# Reading a nanobody interface on a lipocalin-like protein

The target was a lipocalin-like domain-containing protein from Parabacteroides. The site addressed by the binder, a 122-residue nanobody, spanned several loops and the strands beside them.

Target sequence: MKTNMGKVFTTLLCMMMCLSLYAQGFTPDMVVGLWNFSAPNAPYGYQEGTCQIKKTGENLSAVFTISGTEMTVKEIKKESNTYKCNFYVDGTYVSLIFKQEDKKQLVGKANAEGMVIPITFTKIIKAVQAR

Starting nanobody: EVQLVESGGGLVQPGRSLTLSCAASGFTSNNVIMGWYRQAPGKQRELVAAIFKEQIRYADSVKGRFTISRDNAKNSIYLQMNSLRPEDTALYYCALKIFDYEGYYHRAYSYWGQGTQVTVSS

A model of the two together, with the target as the first chain:
Amino acid sequence: MKTNMGKVFTTLLCMMMCLSLYAQGFTPDMVVGLWNFSAPNAPYGYQEGTCQIKKTGENLSAVFTISGTEMTVKEIKKESNTYKCNFYVDGTYVSLIFKQEDKKQLVGKANAEGMVIPITFTKIIKAVQAR
Amino acid sequence: EVQLVESGGGLVQPGRSLTLSCAASGFTSNNVIMGWYRQAPGKQRELVAAIFKEQIRYADSVKGRFTISRDNAKNSIYLQMNSLRPEDTALYYCALKIFDYEGYYHRAYSYWGQGTQVTVSS
């Protein structure tokens, strides 16, 4: 009887801990969406654009758009609270690491040609046309 | 046409200094990354130092000993190498990456010099 009640309590406690982690926004859905990015330390022509993050099954992917040119990121790997991916921008290999700062902001660093380029993402929320 | 001309390599004893120079020509953009890479025999080419705008990057193995600098008037970069060690022996390359941007078009071009040999030996 006590052993069975201890197992039930332990199981419920584990379930409540898992729900708390989900409530803290550890799910990939929090990064899914359309984002503006800003990288003022990047070369001119690469300092701003958009990033569409999508989830298909368990896979996170993205499309970066700079001046109408799309760059596909086939896989974004999540490691704890960070997201990592690698892709090419006009023949330059870029390694990107970012984390979610809050519901509307991601922060990270791009590494290109040895340069570390801070990058921020702001979620695009289309406003209803105001009068 | 883009040209990179390195100079200043040579044979020096450990603990001595050298200054490498790279004169760049054939482009007018300042939207560029310039830097120094090196390749020792049997090893892969590695970054030594790079500069873009106000950002300077050094490889960990050379921090505190090497200094990269830029002269925008001469379109040149320099590598001051102090406290040289035998493991600094390598062929040193000047490197340039140009980011070209015109409205709805952007493209990047990479250029390398022929290299200048640095040998640190007794």

Numbering runs sequentially along each chain and follows no antibody scheme. Every structure and binding outcome here was computed, and none was measured. Each design was made from the incumbent, the best design so far, and compared with it.

## Contacts across the CDR loops

The first design paired N31L in CDR1 with F52Y in CDR2. Asn31 had rested against target Pro43 and Tyr44, hydrogen-bonding to the latter's backbone, while Phe52 had covered target Ala42, Pro43 and Met115. The pair was predicted to disfavor binding, and no reliable pose emerged. Leucine's side chain cannot hydrogen-bond, and tyrosine brings a hydroxyl to a nonpolar patch, so either could have been responsible.

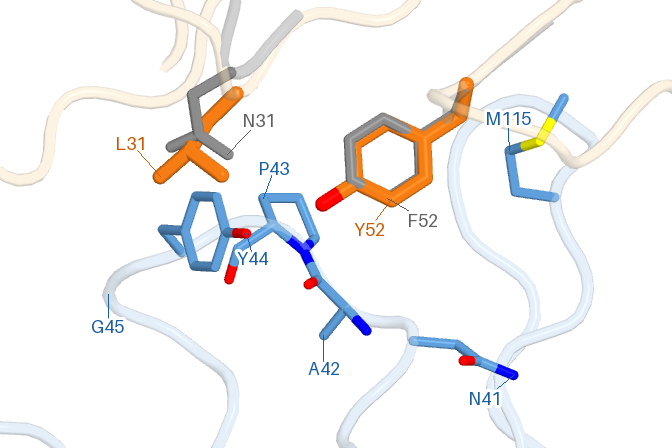
N31L and F52Y laid onto the earlier pose, with old side chains gray, new ones orange, and target residues including Pro43, Tyr44 and Met115 blue. These views use one predicted model apiece and draw its polar contacts as dashes; the discussion ignores those that don't recur across predictions.

Next came Y101W and R107W in CDR3, where Tyr101 had leaned on target Gly45 and Arg107 had grazed target Tyr46 and Asp90. Predicted affinity worsened. The binder could not be placed with confidence, perhaps because the bulky indole rings were hard to accommodate.

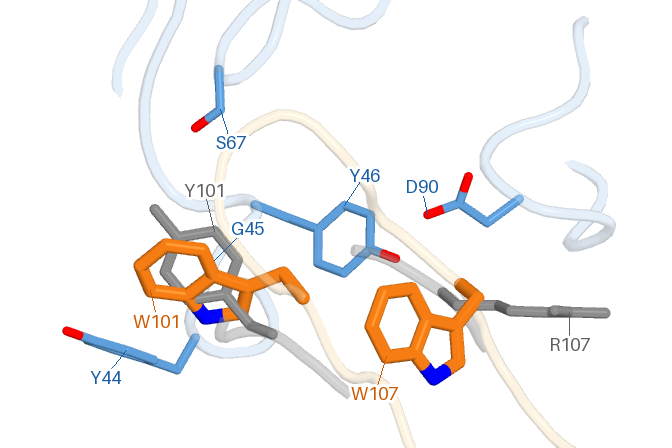
Y101W and R107W beside target Gly45, Tyr46 and Asp90.

V32Y changed a CDR1 residue with no lasting target contact, and Q55N shortened a CDR2 glutamine that had touched target Met115 and hydrogen-bonded to the Val116 backbone. The modelled interaction suffered. With no dependable pose, the contacts could not explain the decline or assign it to either mutation.

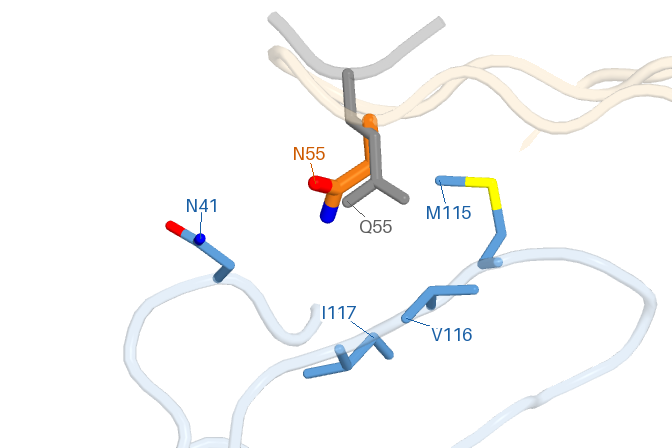
Q55N near target Asn41, Met115 and Val116.

## Around target Gly114

R57N replaced a CDR2 arginine that had lain against target Gly114. The incumbent was outperformed as a predicted binder, and R57N was carried forward. Asn57 kept the contact and added a hydrogen bond to that glycine's backbone. Glycine leaves its backbone accessible, and a short amide probably suited it better than a long, charged side chain.

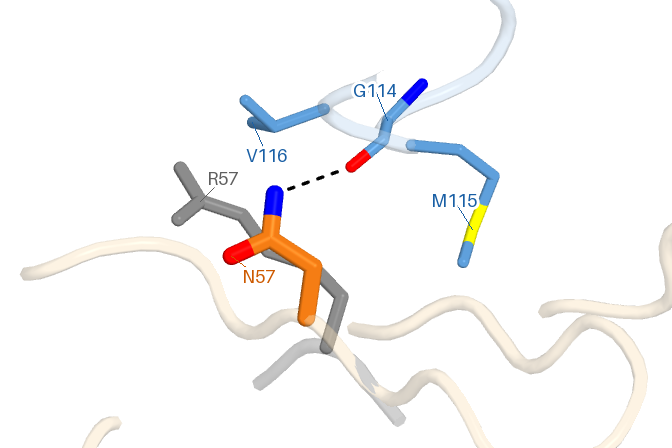
R57N beside target Gly114, Met115 and Val116.

I33Y in CDR1 came with Y104F in CDR3. Ile33 had sat against target Glu113 and Met115, whereas Tyr104 had only brushed target Ser67. Together they disfavored binding in the prediction. Tyr33 kept both neighbors and hydrogen-bonded to the Glu113 backbone, while Phe104 made no steady contact. Binder Lys53 gained a bond to the target's Ala42 backbone, and binder Lys97 lost its salt bridge to Glu113. The ring at position 33 may have fitted poorly despite its new bond, though its effect was not isolated.

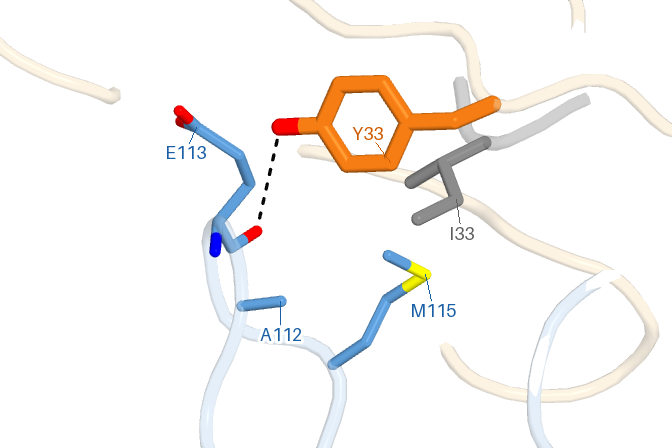
I33Y against target Ala112, Glu113 and Met115.

## The target's Pro43 loop

F52Y and F99L altered the phenylalanines flanking target Pro43. Phe52 had also touched target Ala42 and Met115, and Phe99, in CDR3, had met target Tyr46. Computed affinity fell sharply, leaving no trustworthy pose. Aromatic faces pack well on proline, so removing one ring and making the other more polar plausibly disrupted this patch.

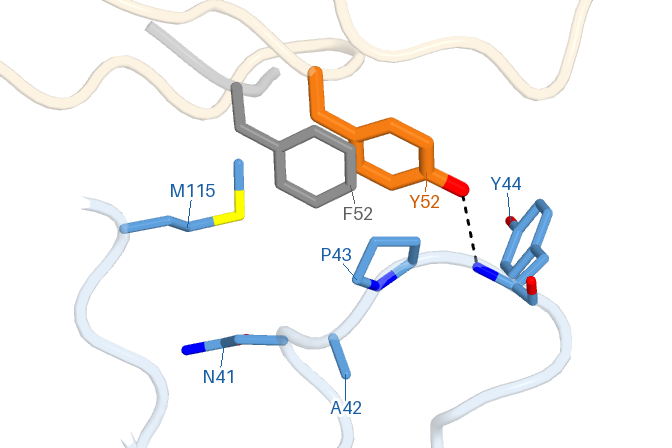
F52Y beside target Ala42, Pro43 and Met115.

N31Y and Y104N replaced the asparagine bonded to the backbone of target Tyr44 and the tyrosine that had skimmed target Ser67. The predicted interaction suffered, and the binding geometry was left uncertain. Losing the amide's hydrogen bond seemed a likely cost, as with N31L, but neither mutation was tested alone.

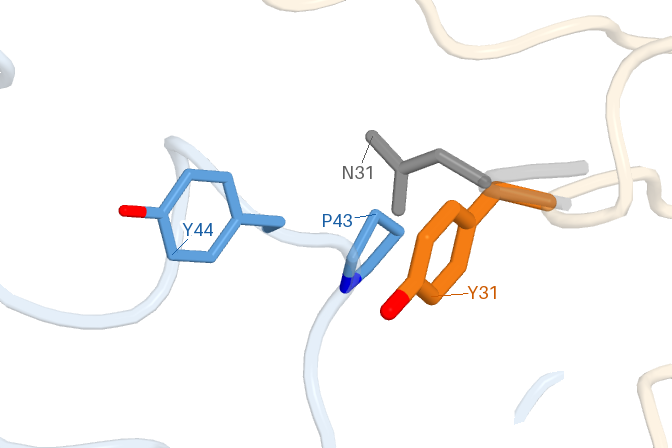
N31Y next to target Pro43 and Tyr44.

## CDR3 and the target's acidic residues

K97Y removed a CDR3 lysine that had packed against target Thr92 and Glu113, with a hydrogen bond to the former and a salt bridge to the latter. The design roughly matched the incumbent in predicted binding and was not kept. Tyr97 touched and hydrogen-bonded to Glu113. Binder Tyr37 shifted its bond from that glutamate's side chain to its backbone, and binder Ile33 lost contact with it. Apparently a neutral donor could stand in for the charge.

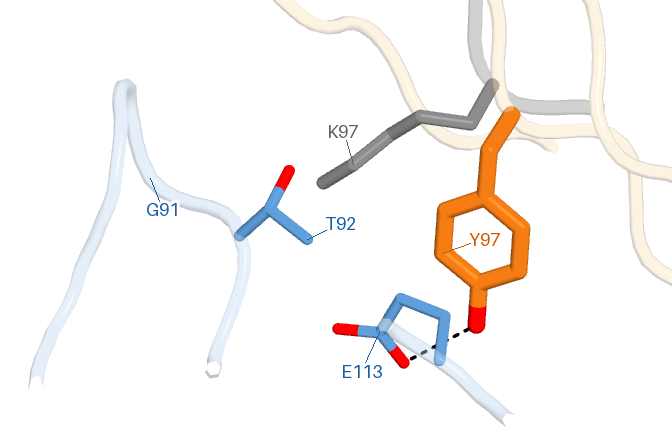
K97Y near target Gly91, Thr92 and Glu113.

Q55I was combined with H106N. Gln55 had touched target Met115, while His106 in CDR3 had nestled among target Tyr46, Ile66 and Thr69, hydrogen-bonding to Asp90 and the Ile66 backbone. These mutations were computed to disfavor binding. No convincing pose was found. Asparagine may have been too small to replace the ring, or isoleucine may have been ill suited to a polar position.

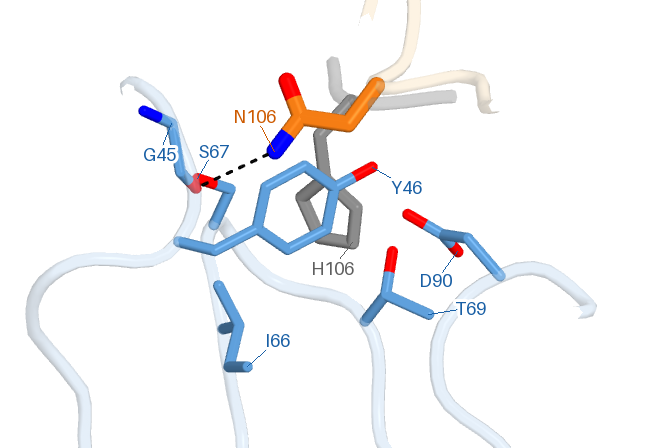
H106N among target Tyr46, Ile66, Thr69 and Asp90.

Y101R and E102S changed adjacent CDR3 residues. In the incumbent, Tyr101 had lain on target Tyr44 and Gly45, and Glu102 had lacked a steady partner. Predicted affinity improved, and both mutations joined R57N. Arg101 touched Gly45, while Ser102 stayed free of the target. Binder Gln55 gained a hydrogen bond to target Asn41, though binder His106 let go of target Ile66. These exchanges did not clearly explain the gain, but a more positive loop may have suited the area around target Asp90.

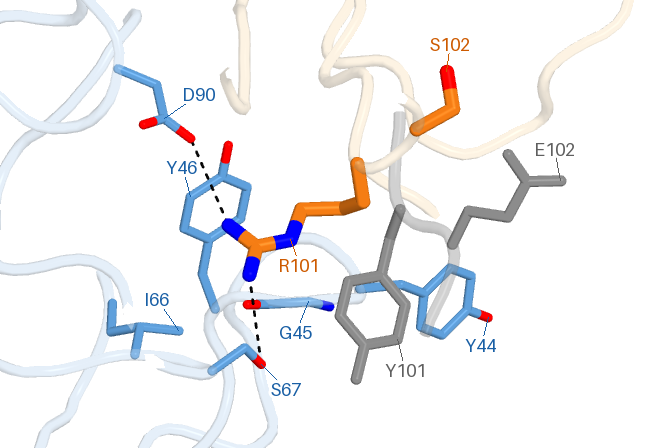
Y101R and E102S near target Tyr44, Gly45 and Asp90.

## Packing between target Pro43 and Met115

F52M and K97I replaced the ring on target Ala42, Pro43 and Met115 and the lysine beside target Thr92 and Glu113. The computed interaction suffered. Met52 retained the ring's neighbors and reached target Ile117, and new bonds to the target's backbone appeared elsewhere. Ile97 still touched Glu113 but offered it no polar partner. That mismatch, or the loss of the flat ring, may have outweighed the additions.

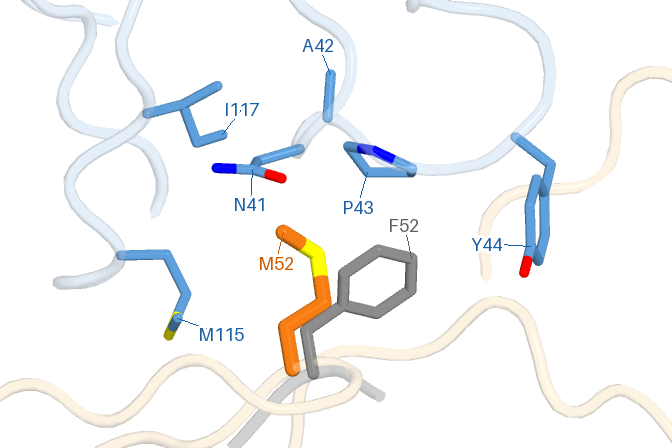
F52M among target Ala42, Pro43, Met115 and Ile117.

I33L merely moved a branch in the side chain that had met target Glu113 and Met115. The incumbent remained the better predicted binder by a wide margin. Leu33 held only Met115, binder Lys97 stopped packing against Glu113, and binder Gln55 traded target Asn41 for the Val116 backbone. Since leucine and isoleucine are similarly hydrophobic, exact shape probably mattered here.

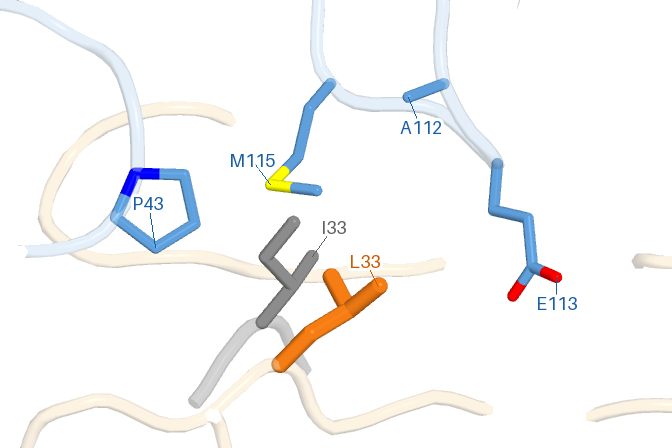
I33L beside target Pro43, Glu113 and Met115.

F99L returned, this time with S110M in the same loop. Phe99 had pressed on target Pro43 and Tyr46, and Ser110 had made no persistent contact. The pair strongly disfavored predicted binding and gave no reliable pose. Both designs containing F99L had now fared very poorly, suggesting that leucine could not replace the aromatic surface, although each carried another mutation.

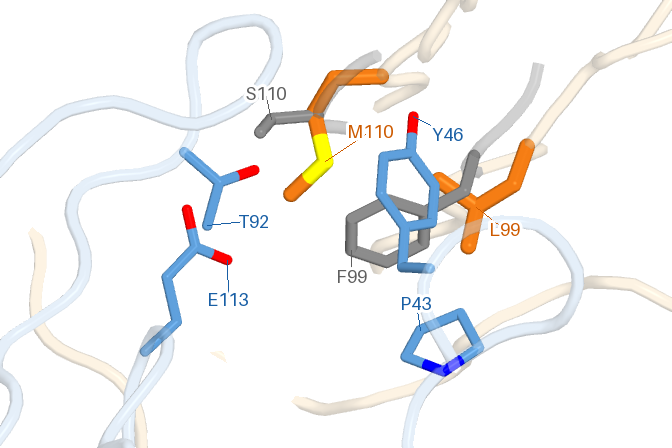
F99L and S110M with target Pro43, Tyr46 and Thr92.

A50G removed a CDR2 methyl group that had touched target Gly114, while R107K changed a residue in glancing contact with target Asp90. Modelled affinity worsened. Gly50 had no steady contact, Lys107 only grazed target Tyr46 and Asp90, and binder Gln55 lost its hold on target Asn41. Glycine may have left a small gap or loosened CDR2, though R107K could have contributed.

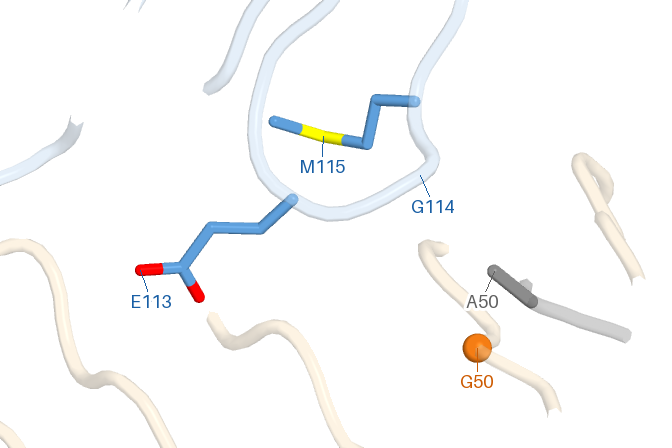
A50G opposite target Glu113, Gly114 and Met115.

N31K and F99W enlarged residues that had both met target Pro43, with Asn31 also bonding to the target's Tyr44 backbone and Phe99 touching its Tyr46. The predicted interaction suffered badly, and the complex had no well-defined arrangement. Crowding around the proline and loss of the amide's bond were both plausible causes.

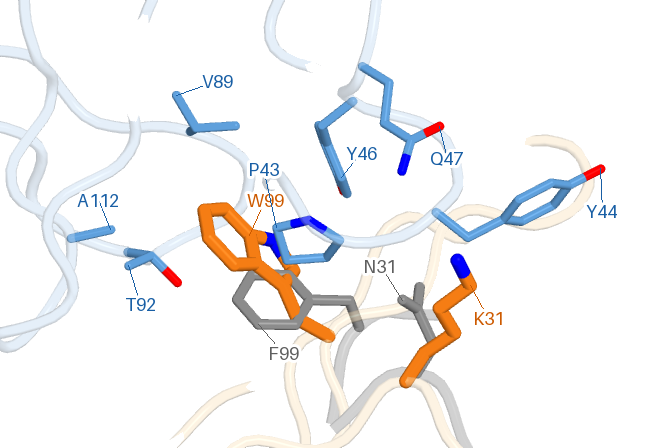
N31K and F99W around target Pro43, Tyr44 and Tyr46.

## CDR2 and CDR3 across the site

Q55N was paired with K97N. Gln55 had touched and hydrogen-bonded to target Asn41, and Lys97 had lain against target Thr92 while forming its salt bridge with Glu113. The incumbent was far outperformed in predicted binding, and both mutations were carried forward. Asn55 still touched Asn41 without the bond, Asn97 packed against and hydrogen-bonded to Glu113, and binder Ala50 gained contact with target Met115. Shorter polar side chains may have let the surfaces settle closer. Q55N had fared worse alongside V32Y, on an earlier background, and neither mutation here could be credited alone.

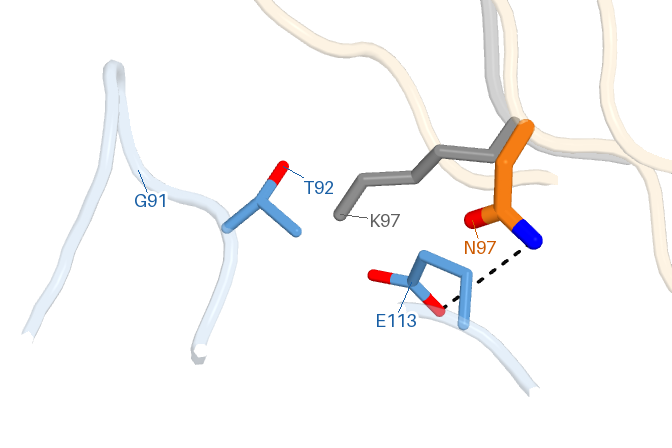
K97N beside target Gly91, Thr92 and Glu113.

A50M and N57S changed the CDR2 alanine lying on target Gly114 and Met115 and the asparagine bonded to that glycine's backbone. They were predicted to disfavor binding heavily. No credible pose remained. Methionine may have overfilled a tight space, and serine may have been too short to keep the bond.

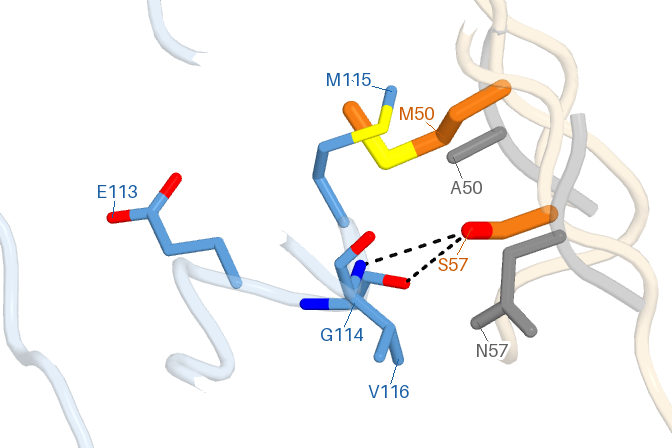
A50M and N57S near target Gly114, Met115 and Val116.

F52T came with R101N. Phe52 had covered target Ala42, Pro43 and Met115. In this incumbent, Arg101 had stretched along target Gly45, Tyr46 and Ile66, bonding to the Gly45 and Ile66 backbones and forming a salt bridge with Asp90. Expected affinity dropped steeply, and the binder's position became uncertain. The smaller residues probably could not supply the ring's packing or the arginine's reach and charge.

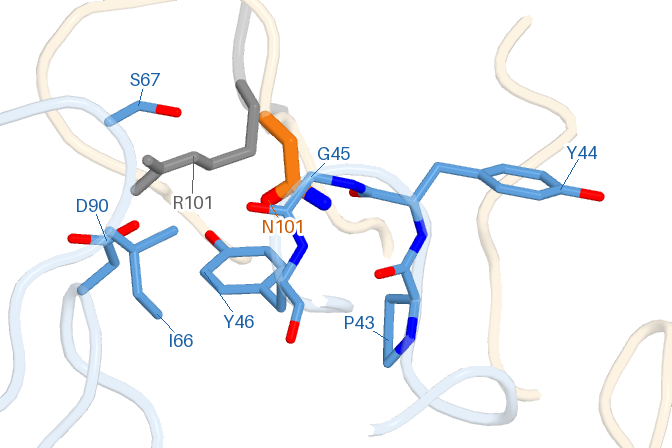
R101N laid onto the earlier pose, near target Gly45, Tyr46, Ile66 and Asp90.

## What the target wants from a binder

The best design overall carried Q55N, R57N, K97N, Y101R and E102S. It was predicted to bind far better than the start, with a confidently modelled interface.

Final nanobody: EVQLVESGGGLVQPGRSLTLSCAASGFTSNNVIMGWYRQAPGKQRELVAAIFKENINYADSVKGRFTISRDNAKNSIYLQMNSLRPEDTALYYCALNIFDRSGYYHRAYSYWGQGTQVTVSS

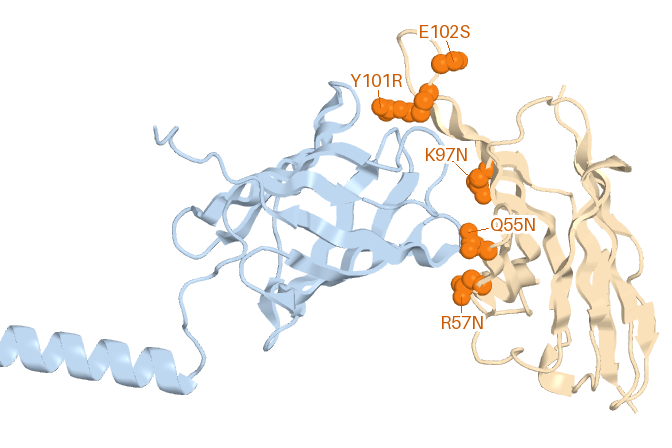
The whole final complex, with the target pale blue, the binder pale orange and side chains that differ from the start as orange spheres.

The predictions favored a closely fitted nonpolar center: binder Phe52 and Phe99 around target Pro43, the branched Ile33 against target Glu113 and Met115, and the small Ala50 against target Gly114 and Met115. Around it they favored compact amides, with binder Asn31 and Asn57 bonding to the target's Tyr44 and Gly114 backbones, Asn97 bonding to target Glu113, and Asn55 resting on target Asn41. They also favored a long, positive Arg101 reaching target Asp90, accompanied by a neutral Ser102.

The changes to avoid, by the same predictions, were reshaping binder Ile33, replacing either central phenylalanine, resizing Ala50 and giving up the backbone-binding amides. Most of that evidence came from paired mutations, so the firmest preferences were for isoleucine over leucine at position 33 and asparagine over arginine at position 57.